# Mutations at the interface of a superoxide dismutase minibinder

The target is a Cu-Zn superoxide dismutase from Eubacteriales. Its site combines a largely hydrophobic strand surface with neighboring loops rich in proline and charged residues.

Target sequence: MSDHPGRIPRVLLEGQPAARALVKGDGSHPELRGEVLFYPYQEGSLLLVRAAGFPADGFYGFHIHELGDCCTGGDIPFYCAGGHYNPQGREHPDHAGDLPVLLASGGRAYTILYTGRFRPWEVLDRSVVFHDHPDDYRSQPAGDSGGRIACGPIEAV

Starting binder, 66 residues: RIFTEEEMKKRAKELKEKGFDFDEDDVDILITDQFAQILFQDKKTKRLYAFLYTPNGEVFESSSIR

Predicted complex (target, then binder):
């Protein structure tokens, strides 16, 4: 099947994740649900993303946010999650929470992603946020990723 | 930086040599200090592709369903 990763690292087949986020859509995306698993890998984390209910085929922004609270504040979905996780005070796209974009097809995203910026335990009690536009990896503060469409707190497994 | 625009343009050309059909003006090359991605739509198959490049040389591919 060509819509999944071409090579599956052994850690995903035989290892155990150290952290997990169950991601849930906002009121405008009631069917959007996902799971992000975090595995220790090399100098950082390998992420397995399995999500469904995306509104269209395309690329979606994907970030760790600094707070593990997905509450909505006023008109802003997932306002309580705060900004991108950025413990080293760097600029976008080099926040620790700046992740590779997701590819959704047929309403689903099933992909393997990598970041060297954190080990899984470093992001416990933070959150995963999906955005409705892809991260451009240039614009401040969020890569012009648009609105937040799903959120989930990151918990130990 | 581990990844440069020049290096990633080379990798995009390698993808074209492997048979992926896209114009370099239609490819998105996204670079951070810890990974890079090449994003495009193949013109023949209409599939979307995301190639993720890691510092240790591993490449992770995602593609849309046909």
């Amino acid at each position: 099947m060509s819509d999944h990763p071409g090579r599956i690292p052994r850690v995903l087949l035989e290892g155990q994740p150290a952290a997990r986020a169950l991601v849930k859509g906002d009121g405008s995306h009631p069917e959007l649900r996902g799971e992000v698993l975090f595995y220790p890998y090399q100098e950082g984390s390998l992420l397995l993303v399995r999500a469904a209910g995306f509104p269209a085929d395309g690329f979606y922004g994907f970030h760790i946010h600094e707070l593990g609270d997905c509450c909505t504040g006023g008109d802003i979905p997932f306002y309580c999650a705060g900004g991108h996780y950025n413990p080293q005070g760097r600029e976008h796209p080099d926040h620790a929470g700046d992740l590779p974009v997701l590819l959704a097809s047929g309403g689903r995203a099933y992909t393997i992603l990598y970041t060297g910026r954190f080990r899984p335990w470093e992001v416990l009690d933070r959150s995963v946020v999906f955005h409705d536009h892809p991260d451009d990896y240039r614009s401040q503060p969020a890569g012009d990723s648009g609105g937040r469409i799903a959120c989930g707190p990151i918990e130990a497994v | 930086r581990i990844f440069t625009e020049e290096e990633m343009k080379k990798r995009a050309k390698e993808l074209k040599e492997k048979g992926f059909d896209f114009d370099e003006d239609d490819v998105d090359i996204l670079i951070t200090d810890q990974f890079a991605q090449i994003l495009f739509q193949d013109k023949k198959t209409k599939r979307l592709y995301a190639f993720l490049y890691t510092p240790n040389g591993e490449v992770f591919e995602s593609s849309s369903i046909r």

All structures and binding effects described here are computed, and none has been tested experimentally. Each variant is compared with its parent, the best design so far. Mutations always belong to the binder, and their contact partners to the target.

## The binder's strands and adjoining loops

The first variant combines L39F and F40R. Binder Leu39 rests against target Phe59 and Val101, while Phe40 only grazes Phe59. The pair is expected to lower affinity. Phe39 keeps both partners and adds Pro134, and Arg40 stays peripheral, but binder Gln37 loses its hydrogen bond to target Tyr137. The larger ring may disturb nearby packing, although the new charge could also contribute.

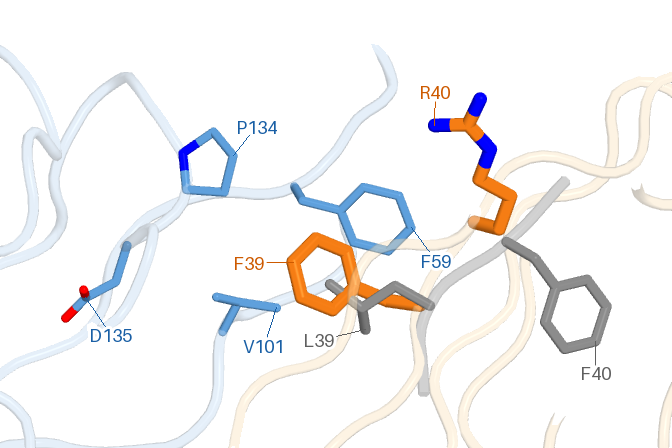
L39F and F40R beside target Phe59, Val101 and Pro134, with old side chains gray, new ones orange and target residues blue. The close-ups each come from a single predicted structure, whose polar contacts are dashed; only those that persist from model to model count as bonds in the text.

Q34D changes a loop glutamine that lies against target Gly116 and Arg117. In the model it seems binding-neutral, and the parent stays. Asp34 retains these contacts and hydrogen bonds to Thr115 and the Gly116 backbone. The cost of desolvating a carboxylate may offset the new bonds.

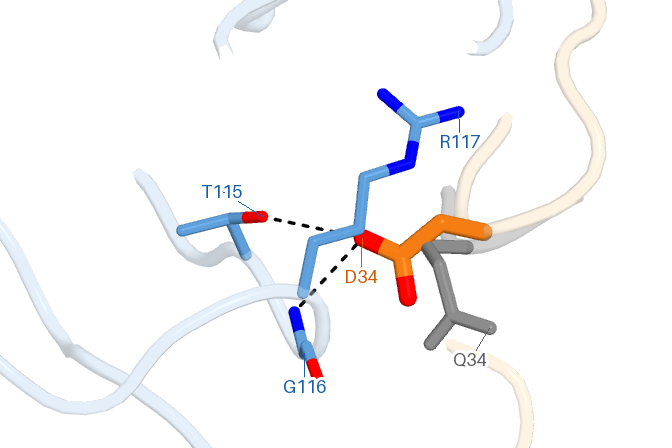
Q34D with target Thr115, Gly116 and Arg117.

T54I alters a strand residue touching target Tyr114, and S64V a loop residue that skims Asp3, Leu103 and Ser105. Relative to the parent, they are predicted to disfavor complex formation. Ile54 still meets Tyr114, and Val64 settles against Leu103 and Ser105, so the contacts do not explain the loss.

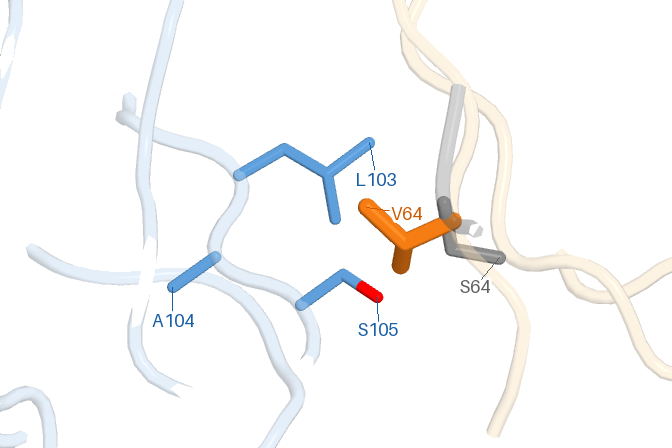
S64V with target Leu103, Ala104 and Ser105.

Q34L and N56L replace two loop amides: Gln34 beside target Gly116 and Arg117, and Asn56, which hydrogen bonds to Gln42. Together they weaken predicted binding. Leu34 keeps its neighbors, and Leu56 contacts Tyr41, Gln42 and Tyr114 without the hydrogen bond. Binder Glu58 also loses its bond to Tyr41, and Thr54 its contact with Tyr114. Added hydrophobic surface apparently fails to repay these losses.

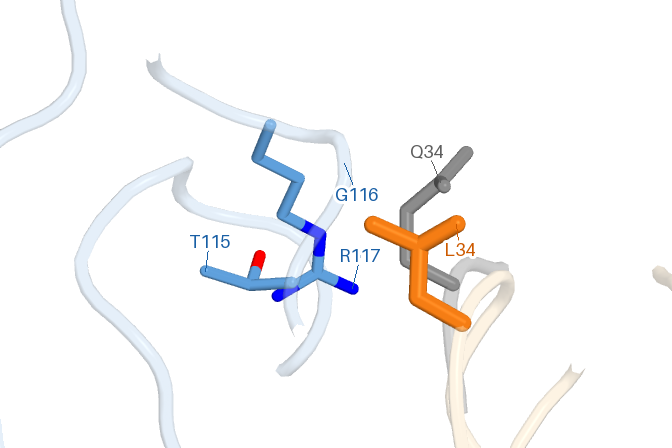
Q34L with target Thr115, Gly116 and Arg117.

T32M and Q34K share a loop, where Thr32 touches target Pro93 and Tyr137 and Gln34 meets Gly116 and Arg117. They are expected to lower affinity sharply. No reliable bound arrangement emerges. Methionine may crowd the site, or lysine may be repelled by Arg117.

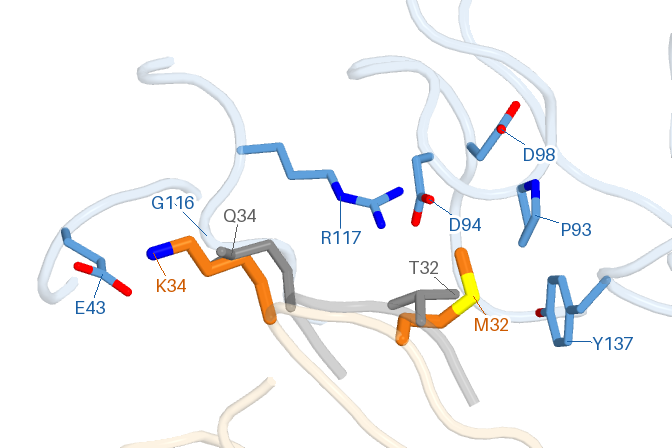
T32M and Q34K with target Pro93, Gly116, Arg117 and Tyr137.

S62T and I65L lie near the binder's C-terminus, where Ser62 contacts target Leu103 and the Ile65 backbone hydrogen bonds to Ser105. The modeled pair seems neutral and is not retained. Both contacts persist, Thr62 bonds to Thr111, and Leu65 rests against Ser2 and Ser105. These conservative changes probably preserve the existing fit.

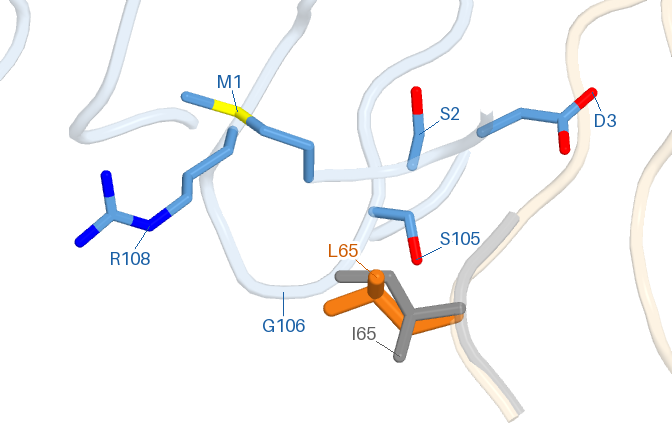
I65L with target Ser2, Asp3 and Ser105.

## The surface around target Pro100 and Tyr137

F35I changes a loop residue lying against target Asp98, Leu99, Pro100 and Tyr137. Its companion, Q37F, replaces a strand glutamine that touches Pro100 and hydrogen bonds to Tyr137 and the Val101 backbone. The pair is predicted to strongly disfavor complex formation. The binder cannot be placed with confidence, plausibly because a broad ring contact and two hydrogen bonds are removed together.

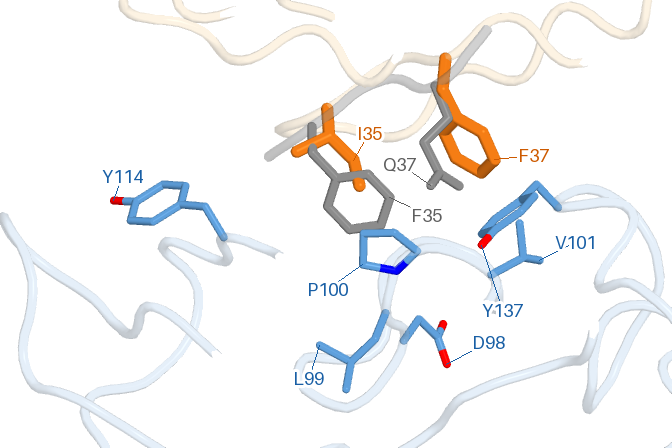
F35I and Q37F with target Asp98, Leu99, Pro100, Val101 and Tyr137.

R1V removes an arginine that forms a salt bridge with target Asp94 near Arg90, while F35R replaces the ring against Pro100 and Tyr137. The combination weakens computed binding. Val1 has no lasting partner. Arg35 hydrogen bonds to Tyr137 and the backbones of Asp98 and Leu99, but sits close to target Arg117. Repulsion there and the missing salt bridge may outweigh the new bonds.

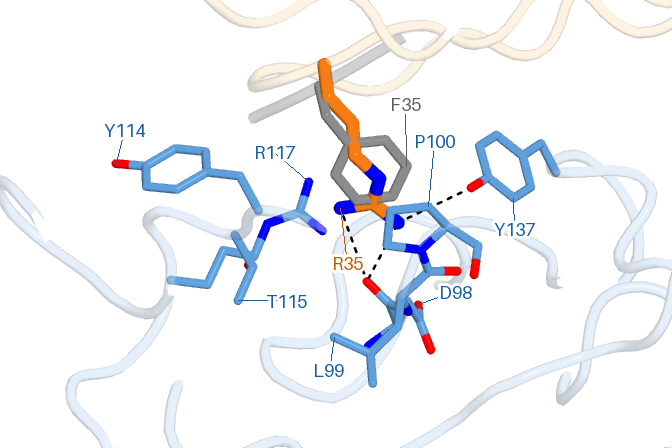
F35R with target Asp98, Leu99, Pro100, Arg117 and Tyr137.

T32V and F35V put valines where Thr32 meets target Pro93 and Tyr137 and where Phe35 covers the Pro100 loop. Affinity is expected to fall steeply. The model yields no dependable complex. Valine is close to threonine in shape but much smaller than phenylalanine, which suggests lost packing at position 35, though neither change is isolated.

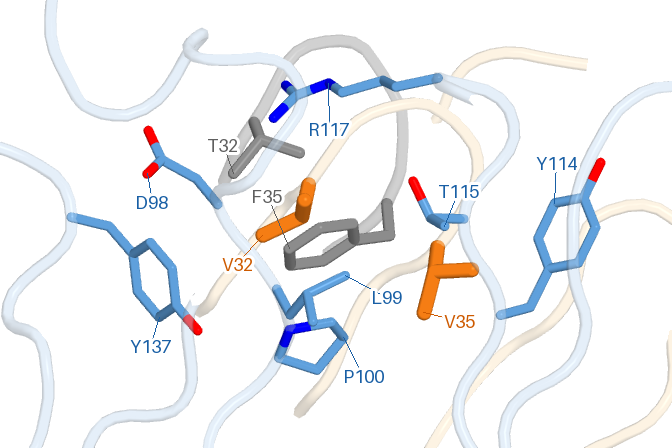
F35V and T32V with target Asp98, Leu99, Pro100 and Tyr137.

L39G removes the side chain touching target Phe59 and Val101, and R47K alters a strand residue with no persistent target contact. In the model, the pair seems to hurt binding badly. The binder's placement becomes uncertain. Glycine probably leaves a hydrophobic gap and loosens its strand, although a contribution from Lys47 cannot be excluded.

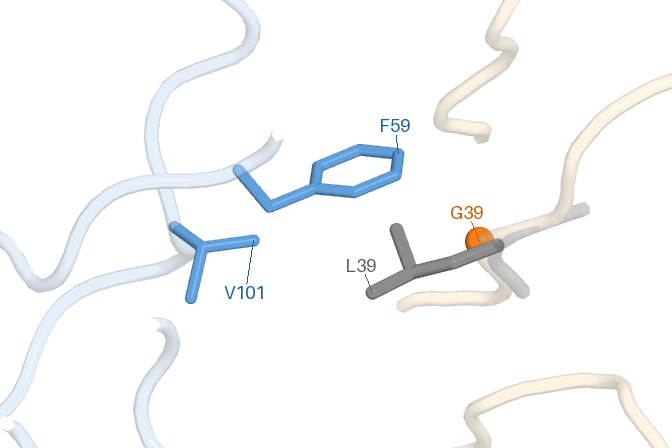
L39G with target Phe59 and Val101.

R1Y and D33K replace two charged loop residues. Arg1 pairs with target Asp94, while Asp33 forms salt bridges with Arg90 and Arg117 and a backbone hydrogen bond to Asp94. Relative to the parent, complex formation is predicted to be much less favorable. No trustworthy geometry results, perhaps because lysine faces two arginines while the original salt bridges disappear.

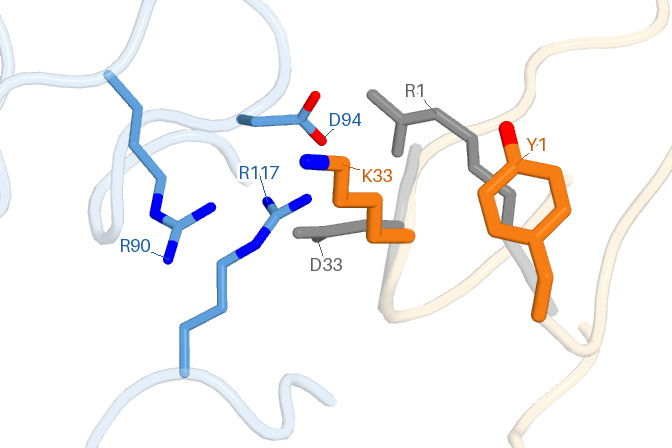
D33K and R1Y with target Arg90, Asp94 and Arg117.

F35V again replaces the ring on the target's Pro100 loop, now alongside L48I at a strand position touching Phe59 and Leu103. This greatly weakens predicted binding. The bound structure is again unresolved. Every variant with a β-branched residue at position 35 shares this result, suggesting a poor fit there, although each carries a second mutation.

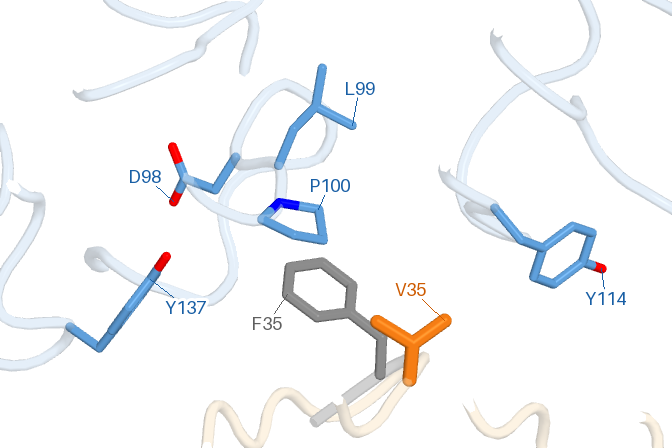
F35V with target Asp98, Leu99, Pro100 and Tyr137.

T32S trims the residue beside target Pro93 and Tyr137, and F35W enlarges the ring against Asp98, Leu99, Pro100 and Tyr137. The pair is expected to raise affinity and becomes the parent. Ser32 hydrogen bonds to Arg117. Trp35 still covers the loop, reaches Thr115 and Arg117, and hydrogen bonds to Tyr137. Indole offers both a wider face and an NH donor, and the smaller serine may help accommodate it.

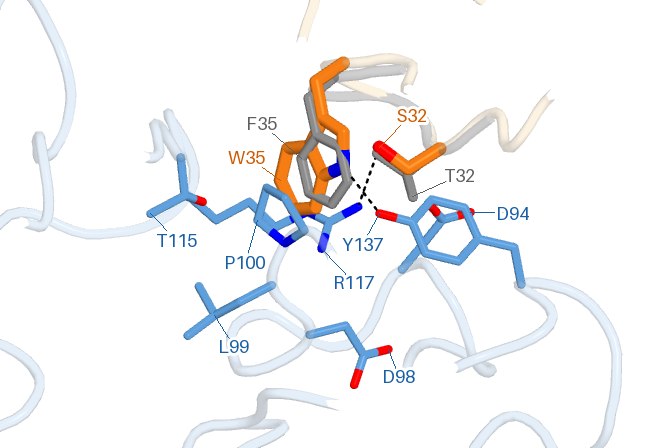
F35W and T32S with target Pro100, Thr115, Arg117 and Tyr137.

## The target's loops and the binder's C-terminal segment

Q37W replaces the glutamine bonded to target Tyr137 and the Val101 backbone, while S63N changes a strand residue that brushes Ser2 and Leu103. The modeled variant seems to hurt binding severely. Trp37 contacts Pro100, Val101, Leu113 and Tyr137 without either bond, and Asn63 bonds to the Leu103 and Tyr110 backbones. The binder shifts, losing contacts with target Asp94, Tyr114 and Pro9, possibly to make room for the indole.

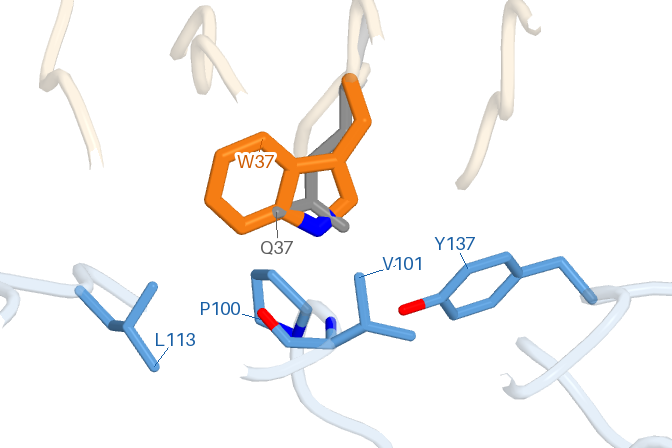
Q37W with target Pro100, Val101, Leu113 and Tyr137.

Q37E alone adds a charge to the residue that touches target Pro100 and bonds to Val101 and Tyr137. It is predicted to favor complex formation and is carried forward. Glu37 keeps all three interactions, although binder Pro55 loses contact with Tyr114 and Ser62 loses a bond to Thr111. A carboxylate of nearly the same size may accept stronger hydrogen bonds from the backbone NH and tyrosine hydroxyl.

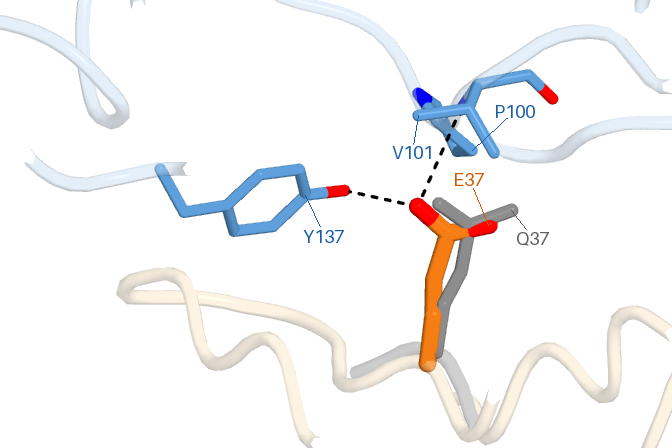
Q37E with target Pro100, Val101 and Tyr137.

D33Y and E37Y replace the aspartate paired with target Arg90 and Arg117 and the glutamate bonded to Val101 and Tyr137. They weaken computed binding by a large margin. No convincing complex forms in the model. All three aromatic replacements at position 37 accompany large losses, consistent with limited room, though none is tested alone.

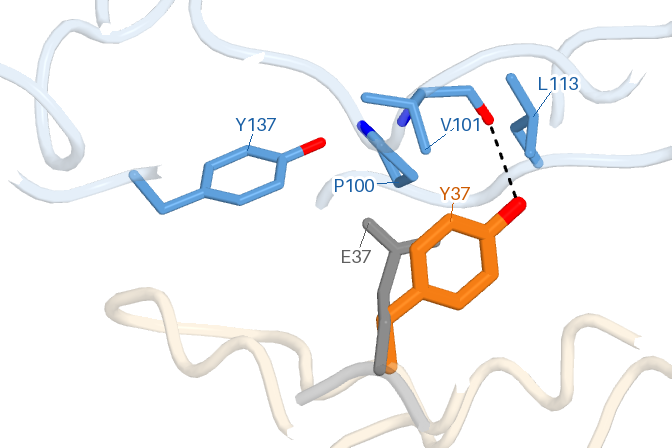
E37Y with target Pro100, Val101, Leu113 and Tyr137.

W35Q replaces the indole spanning the target's Pro100 loop, Thr115 and Arg117, while S64Y enlarges a residue that skims Asp3, Leu103 and Ser105. Affinity is expected to drop substantially. Gln35 retains only Pro100, Tyr64 scarcely reaches Tyr110, and binder Gln34 loses its hold on Gly116. Reduced coverage of the loop is the likeliest explanation.

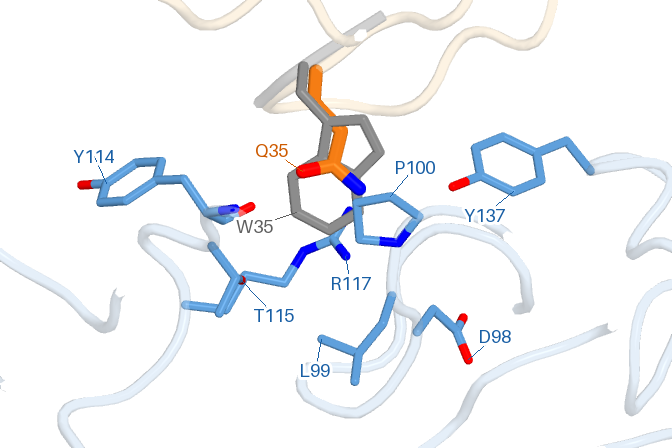
W35Q with target Asp98, Leu99, Pro100, Arg117 and Tyr137.

D33N neutralizes the aspartate that pairs with target Arg90 and Arg117 but also lies near Asp94, and S62N changes the serine against Leu103. In the model, the pair seems to help binding, and both mutations are kept. Asn33 gives up the salt bridges, retains its backbone bond to Asp94 and hydrogen bonds to Arg117. Asn62 touches Thr111 and bonds to the Ile112 backbone, while binder Phe60 gains contact with Tyr114. Relief of repulsion from Asp94, the new strand contacts, or both may account for the gain.

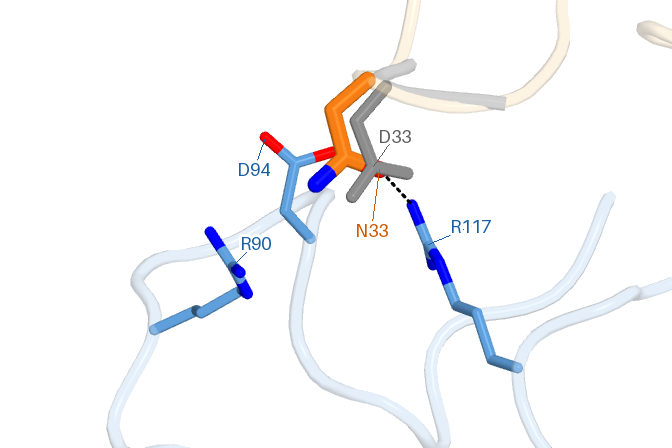
D33N with target Arg90, Asp94 and Arg117.

## The interface as a whole

The best design carries T32S, D33N, F35W, Q37E and S62N. Its interface is modeled with confidence, and its predicted binding is far better than that of the starting binder.

Final sequence: RIFTEEEMKKRAKELKEKGFDFDEDDVDILISNQWAEILFQDKKTKRLYAFLYTPNGEVFENSSIR

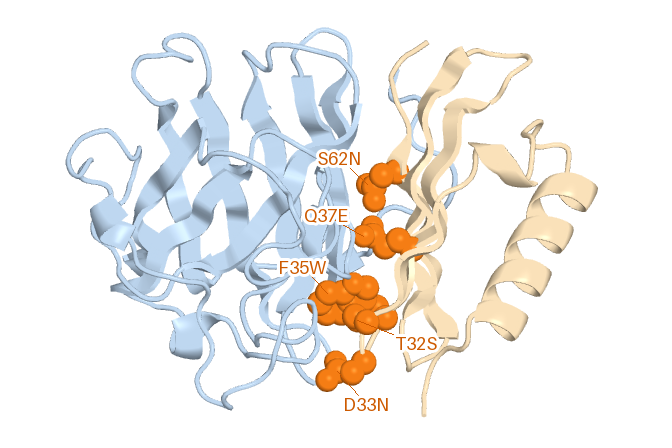
The final complex, with the target pale blue, the binder pale orange and side chains that differ from the start as orange spheres.

The predictions favor a large aromatic residue at binder position 35, preferably tryptophan alongside Ser32, to cover the target's Pro100 loop. At position 37 they favor a slender hydrogen bond acceptor, glutamate over glutamine, facing Val101 and Tyr137. Asparagines at 33 and 62 are favored as a pair, one amid mixed charges and the other beside a target strand. Binder Leu39, Leu48, Leu52 and Phe60 supply hydrophobic packing, bordered by hydrogen bonds from Asn56 and Glu58.

The changes to avoid, all inferred from paired mutations, are β-branched or flexible polar residues at 35, aromatics at 37, glycine or phenylalanine at 39, and positive charges near target Arg117. Extra hydrophobic contact does not reliably improve predicted binding, especially where it displaces a hydrogen bond.